The target is a haloacid dehalogenase from Chromobacteriaceae.

Target sequence: MAYAPLIFDLHGVLLGRREPAGHQPAGEVLRQLRAAGHPLRFLTNSSSVGRQQVAKQLASAGVEVDAGEVYTAAMTVAHYLRRCGRPRKLFVVGSDALRAELDAMCGGLLSWAAPEEADTVVASRDPELDEETLRRLARAGQPQLIATCRDLGFPDGDRIHPGPGQTVARIEQALDAQALVLGKPNPYALASVMDLPAPLSDCVVIGDSPLQDVALARNAGAKAVLVTPGGDAPGGPEPDWRIDAIDQLLPLLCR

Starting binder: MDFDDKGFEQETKLYKAIKEVIKEFDGKGTPKEVAERLAEKYPKTVALFNKDTVDFKIEFLLEQA

Predicted starting complex, target first:
């Protein structure tokens, strides 16, 4: 492959971000990166909606992508369960989109179970999680606990919704167990991006979070571009490059 | 467990520790050899995670080596 696959985070990079005056909009930059021969993929730790809805959110922000280029944390979990290949009695704490993705990718391997009967629990953001469900989970045997991510907040327009992190912690307490967390910064999130034409180490991750996106790249042996609003982002490992406008990717990545 | 910036830092330390041990074996260590050496060299870090999590990360990183 002549050009590195580019792995874009969504919020803070392509969504919820205004380009500085005098810089090209992100949609135009992505068109030029495609024209230069870069495969583009879009990777989110969210499992609240499916890839089609994510593509529509991007289109509404002026960023045209194919839904087949979009990868969610639900797809990361589904990929893991398929790779493992064994039948599972599954209980899900999460969105209908998460359940739909697991069913679509893993349906022959899964049977749905009550919380106390599950051998596997998949956990994500679920504002409907109640104390009765936690009490039932506390009576479970020792299921495998898998989480989409530990993010504390997810952006939604100008607001931040609570992410899965606190929900996952409550379930960990109820089960007296630690989750296997598959979303960023776990490099499995990148390995689950299907149809990459190159090794993970050839990828370039573009994100705004040192603890999620730069760490993802470092953990996978890939390169990292940190996008900031004109300054340093605190914490986390050092990126390979820092930019404050998306069109600065063009001189970095065009040969 | 309350998962904050410190929790993310401990997970990052685990990945770094596994990579260092894999490098000691020139990428040729078995998962068992890496796990045993990791527990010997980084016992406090390893103790923070369950065995399935540590084994998953070792096997994944060896596949990438």

All structures and binding outcomes here are computed predictions, not measurements.

Problem: What does Asn50Gln do in a loop of the starting binder?

Solution: Predicted binding is much stronger, and this mutant becomes the incumbent. Asn50 rests against target Gln178, hydrogen bonding to it through the binder's backbone. Gln50 instead hydrogen bonds to the backbone of target Pro143 and Leu145 and lies against Gln144 and Ala177. One extra methylene probably gives the amide the necessary reach, though the binder also shifts and trades other contacts.

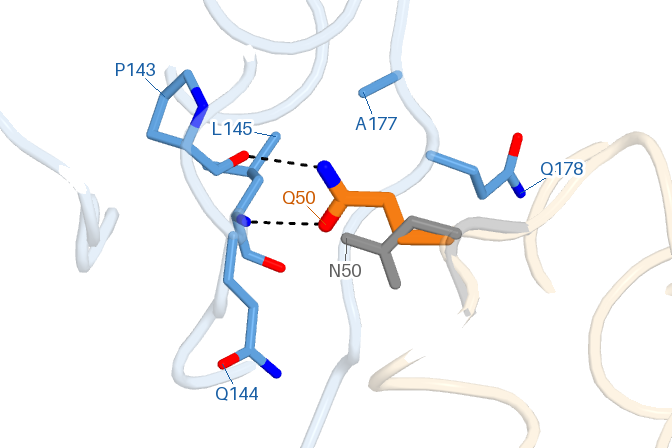
Asn50Gln, with the old side chain gray, the new one orange, and target Pro143, Gln144, Leu145, Ala177 and Gln178 blue. In every panel, a dashed line is a polar contact in that particular model; the text follows the consensus of the predictions, so the two can differ.

Problem: How do Phe3Ile, near the N terminus, and Thr53Lys, in helix 4, fare together?

Solution: The pair is computed to be highly unfavorable. Phe3 touches target Leu211 and Gln212, whereas Ile3 finds no lasting partner. Lys53 keeps threonine's contact with target Leu180 and adds a hydrogen bond to the Gln178 backbone, but the binder moves. Either mutation could be responsible.

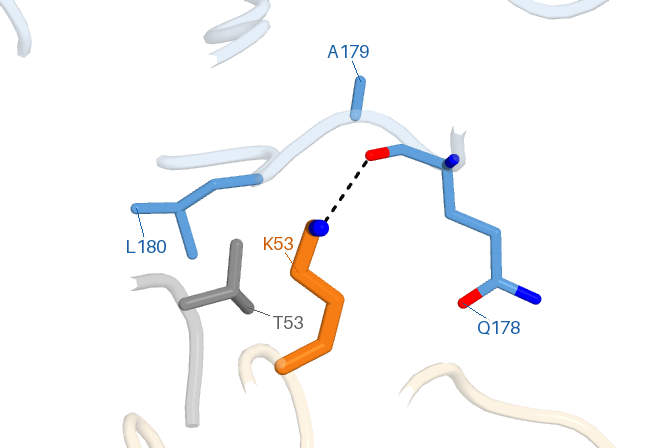
Thr53Lys beside target Gln178, Ala179 and Leu180.

Problem: What happens when Gly7Arg adds a long side chain to helix 1?

Solution: The modelled interaction gets stronger, and Arg7 is kept. Glycine only grazes target Arg150 and Gln178; arginine lies against both and forms a salt bridge with Glu172. These gains apparently outweigh the nearby positive charge of target Arg150 and the loss of its salt bridge to binder Asp4.

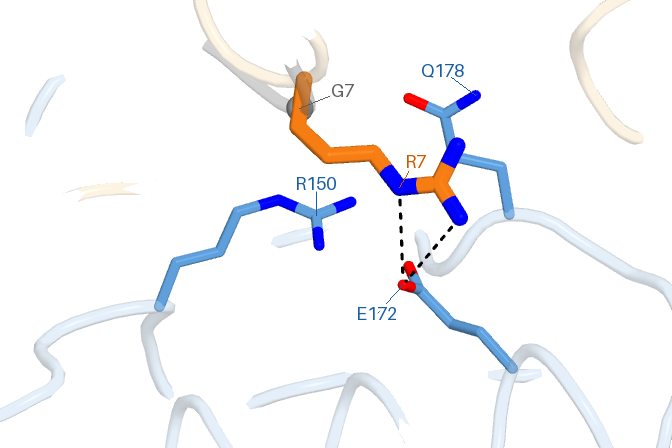
Gly7Arg among target Arg150, Glu172 and Gln178.

Problem: Does exchanging basic residues, with Arg7Lys and Lys57Arg, matter?

Solution: Predicted binding is about the same, so the incumbent stays. Lys7 reproduces arginine's contacts, including the bridge to target Glu172, suggesting that either cation serves. In helix 4, Arg57 only brushes the target near Asn186, much as lysine does.

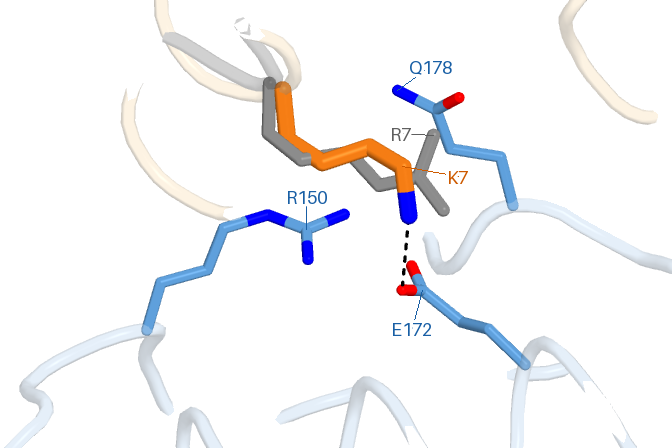
Arg7Lys with target Arg150, Glu172 and Gln178.

Problem: What follows from Gln50Asp together with Phe56His in helix 4?

Solution: They are predicted to destabilize the complex greatly. No reliable binding position emerges, so the new contacts are unknown. Aspartate cannot donate glutamine's side-chain hydrogen bonds, and polar histidine may poorly suit the place Phe56 fills among target Tyr80, Arg83, Leu180, Leu182 and Tyr188.

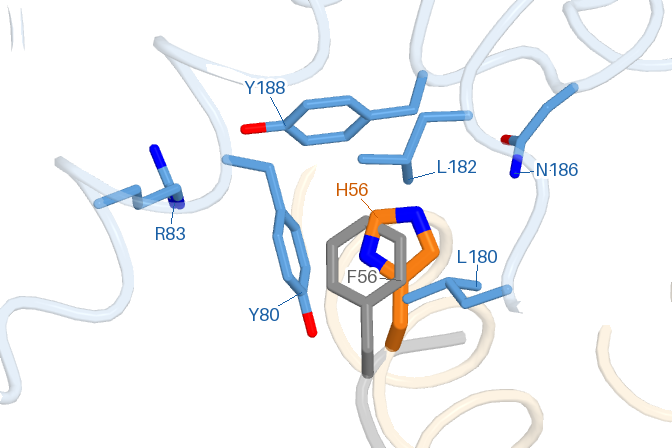
Phe56His amid target Tyr80, Arg83, Leu180, Leu182 and Tyr188.

Problem: What is the effect of Phe8Val alone, in helix 1?

Solution: Predicted binding is far weaker. Phe8 leans on target Leu211, while Val8 makes no persistent contact. Valine is also hydrophobic, but seems too short to span the gap.

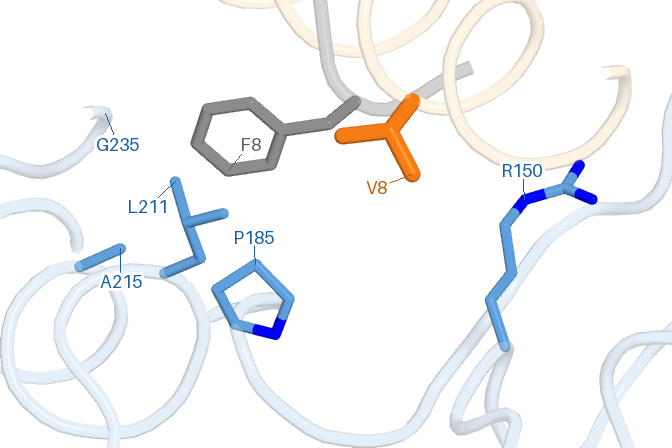
Phe8Val near target Arg150, Pro185 and Leu211.

Problem: Where does Arg7Gly lead when paired with Thr45Ala in helix 3?

Solution: The combination is predicted to weaken binding. Gly7 gives up the salt bridge to target Glu172 and the contact with Gln178. Neither residue at binder position 45 steadily touches the target, so losing arginine is the likelier cause, consistent with the earlier Gly7Arg result.

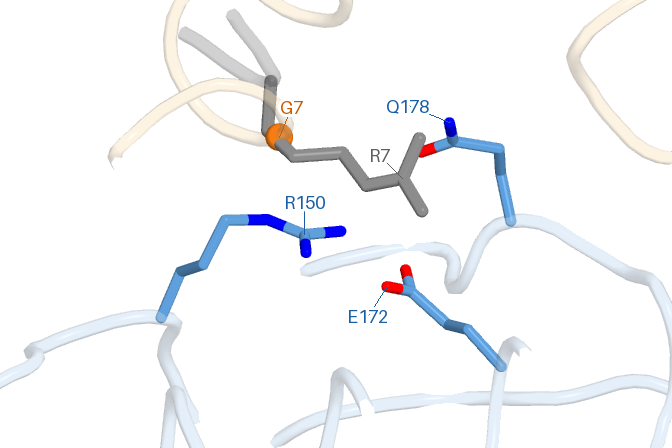
Arg7Gly beside target Arg150, Glu172 and Gln178.

Problem: And if Arg7Gly accompanies Gln50Asp?

Solution: The modelled interaction gets much weaker, and the binder cannot be placed with confidence. Plausibly it suffers from losing both the charge that pairs with target Glu172 and the amide that bonds to Pro143 and Leu145.

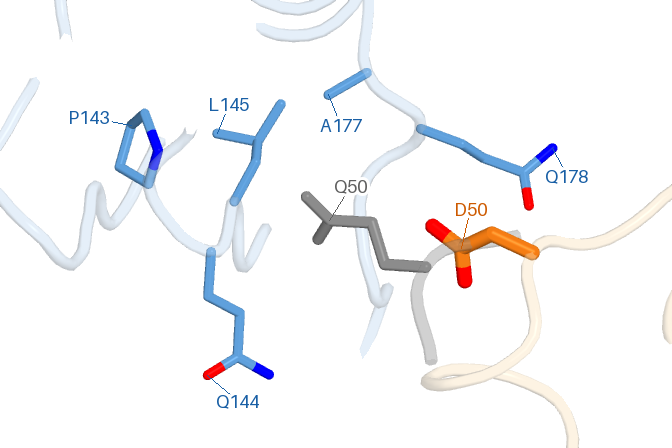
Gln50Asp with target Pro143, Gln144, Leu145 and Ala177.

Problem: How does the complex respond to Thr53Ile?

Solution: Its predicted stability is essentially unchanged, and the incumbent remains. Isoleucine keeps the contact with target Leu180 and adds Gln178. The binder shifts, gaining contacts around target Leu211 but losing the bridge to Glu172, and these changes may cancel.

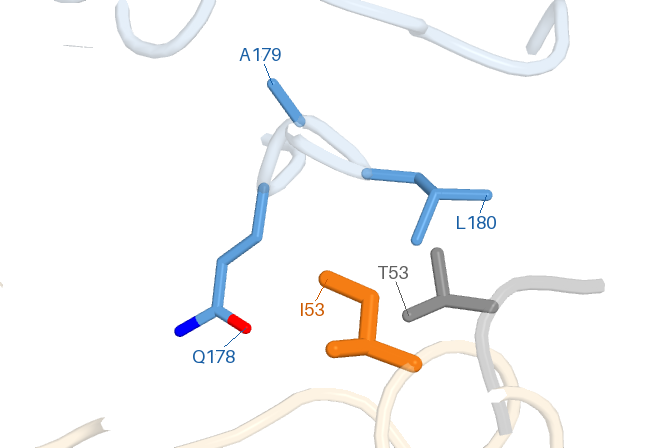
Thr53Ile against target Gln178, Ala179 and Leu180.

Problem: What about Arg7Gln with Phe60Trp in helix 4?

Solution: This mutant is computed to be strongly unfavorable. Gln7 hydrogen bonds to target Arg150 but lacks the salt bridge to Glu172. Trp60 meets the same target residues as phenylalanine, Pro187, Tyr188 and Ala191, while binder Tyr15 loses hold of target Asn219. Lost charge, added bulk or both may be at fault.

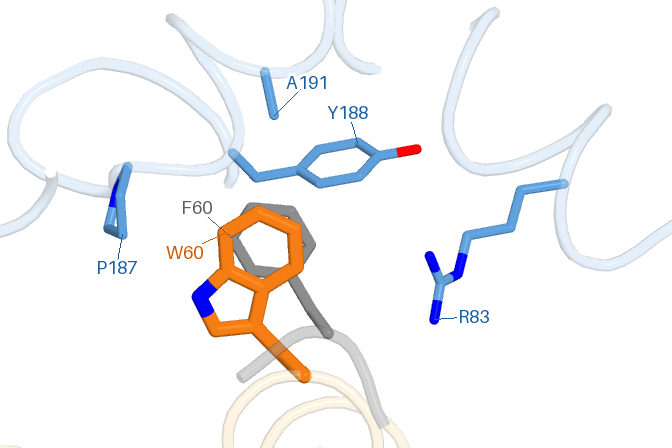
Phe60Trp near target Pro187, Tyr188 and Ala191.

Problem: Thr53Val replaces a hydroxyl with a methyl group; what results?

Solution: Predicted binding is weaker. Where threonine sits against target Leu180, valine only skims residues 178 to 180, and the shifted binder loses its bridge to target Glu172. Isoleucine also lacks the hydroxyl, but perhaps compensates with fuller packing.

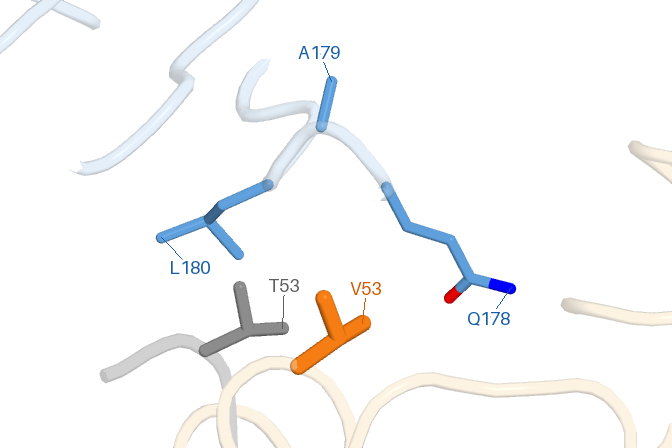
Thr53Val beside target Gln178, Ala179 and Leu180.

Problem: What do Asp52Glu and Lys57Tyr do in helix 4?

Solution: They are predicted to stabilize the complex, and both carry forward. Unlike the loosely engaged lysine, Tyr57 settles against target Leu180 and Asn186, hydrogen bonding to the latter. Glu52 still touches target Gln144 but lacks aspartate's salt bridge to Arg86. The contacts point toward tyrosine, though neither mutation is tested alone.

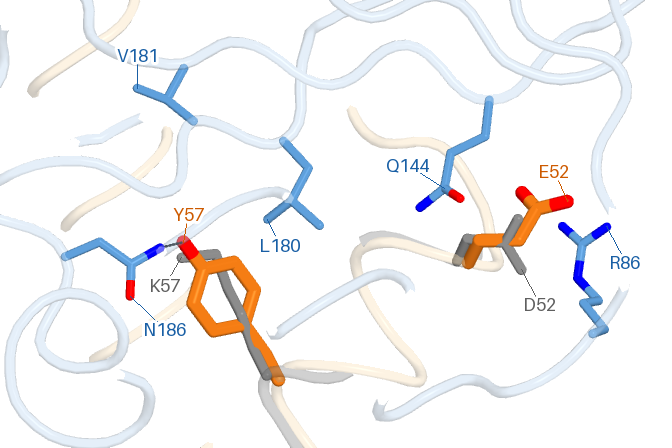
Asp52Glu and Lys57Tyr with target Arg86, Gln144, Leu180 and Asn186.

Problem: Does Gln64Met, near the binder's C terminus, make a difference?

Solution: It is computed to be roughly neutral and is not kept. Gln64 grazes target Leu200, whereas methionine reaches Pro187 and Ala220. Binder Asp4 meanwhile loses contact with target Leu152, possibly offsetting the new packing.

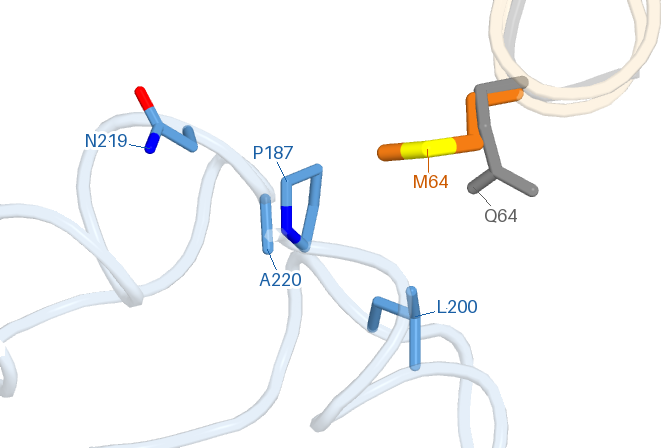
Gln64Met among target Pro187, Leu200, Asn219 and Ala220.

Problem: How does the binder fare with Gln50Ser and Glu52Asp?

Solution: Predicted binding is far weaker, with no dependable arrangement of the complex. Earlier incumbents tolerate Asp52, so suspicion falls on Ser50, which is probably too short to bond to the backbone of target Pro143 and Leu145.

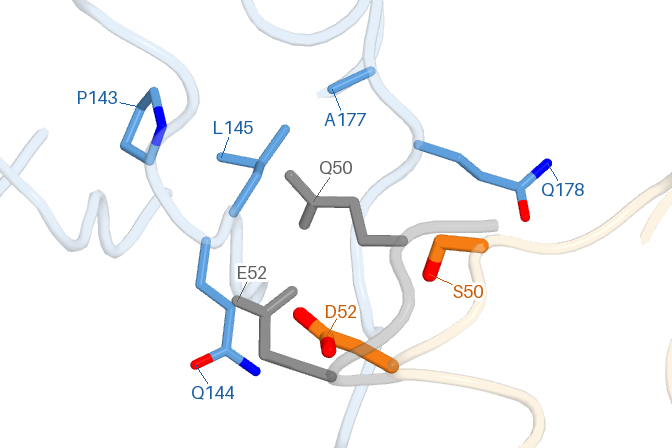
Gln50Ser and Glu52Asp near target Pro143, Gln144 and Leu145.

Problem: What comes of the loop mutation Phe49Asn combined with Thr53Val?

Solution: The pair is predicted to weaken binding sharply. Asn49 keeps phenylalanine's contact with target Gln178 and adds a hydrogen bond, and Val53 moves from target Leu180 to Gln178. Binder Gln50 turns there too, abandoning target Pro143, Gln144 and Leu145. New bonds to Gln178 seem a poor substitute for that anchor.

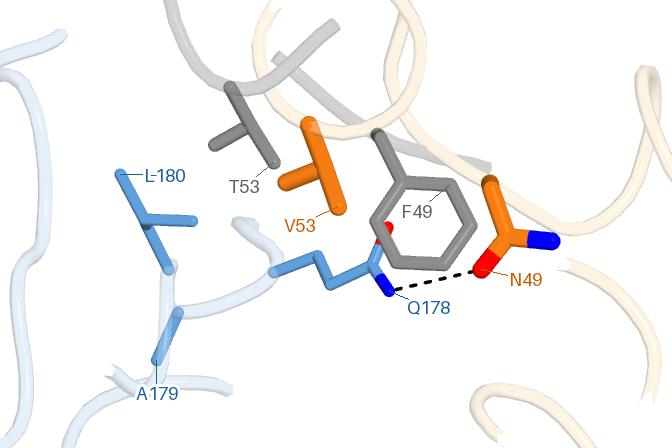
Phe49Asn and Thr53Val beside target Gln178, Ala179 and Leu180.

Problem: What happens with Thr53Ser and Tyr57Leu?

Solution: The modelled interaction gets stronger, and this mutant becomes the incumbent. Ser53 retains the contact with target Leu180 and gains a hydrogen bond to Gln144. Leu57 also stays against target Leu180 but gives up tyrosine's contacts with Asn186, which thus appear dispensable. The new hydrogen bond may help, but the two contributions cannot be separated.

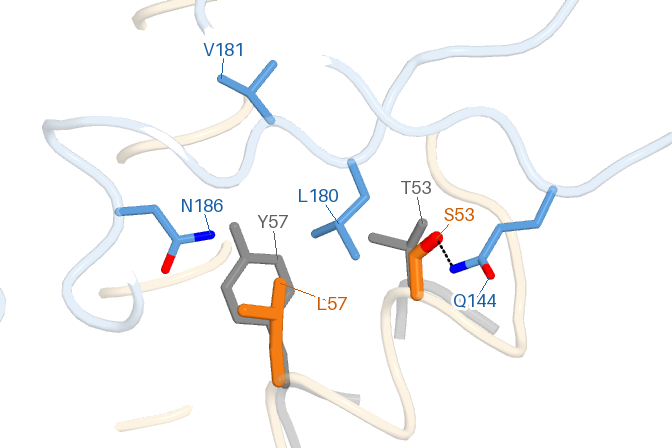
Thr53Ser and Tyr57Leu with target Gln144, Leu180, Val181 and Asn186.

The best design overall carries Gly7Arg, Asn50Gln, Asp52Glu, Thr53Ser and Lys57Leu, and its predicted binding is much stronger than that of the starting binder.

Final binder: MDFDDKRFEQETKLYKAIKEVIKEFDGKGTPKEVAERLAEKYPKTVALFQKESVDFLIEFLLEQA

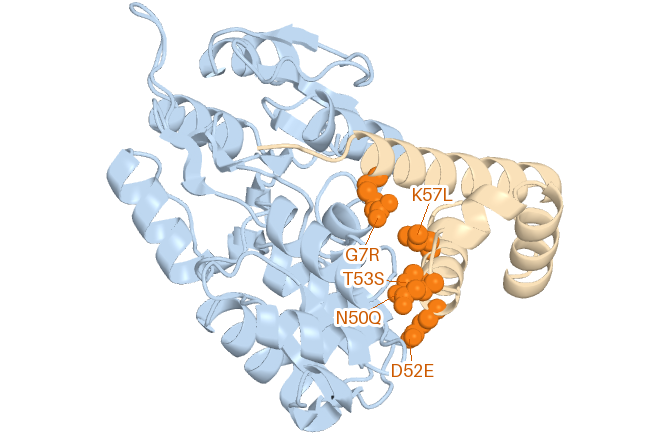
The final complex, with the target pale blue, the binder pale orange and side chains that differ from the start as orange spheres.

What, then, does this target want? The predictions favor glutamine at binder position 50, long enough to hydrogen bond to the backbone of target Pro143 and Leu145. In helix 1, they favor a long cation at position 7 to pair with target Glu172, and a large hydrophobic side chain at position 8 to reach target Leu211.

Along helix 4, binder Phe56 and Phe60 cover the largely hydrophobic surface around target Tyr188. Serine at 53 and leucine at 57 are favored as a pair beside target Leu180. Acidic residues complete the final model, with binder Glu52 bridging to target Arg86 and Arg88, and binder Glu63 to target Arg83.

The predictions argue against valine at binder position 8 or 53, and against removing the charge at 7. Shortening Gln50, or replacing phenylalanine at 3, 49, 56 or 60, also looks risky, although those setbacks all come from paired mutations. Extra contacts appear to offer little when they displace the existing anchors.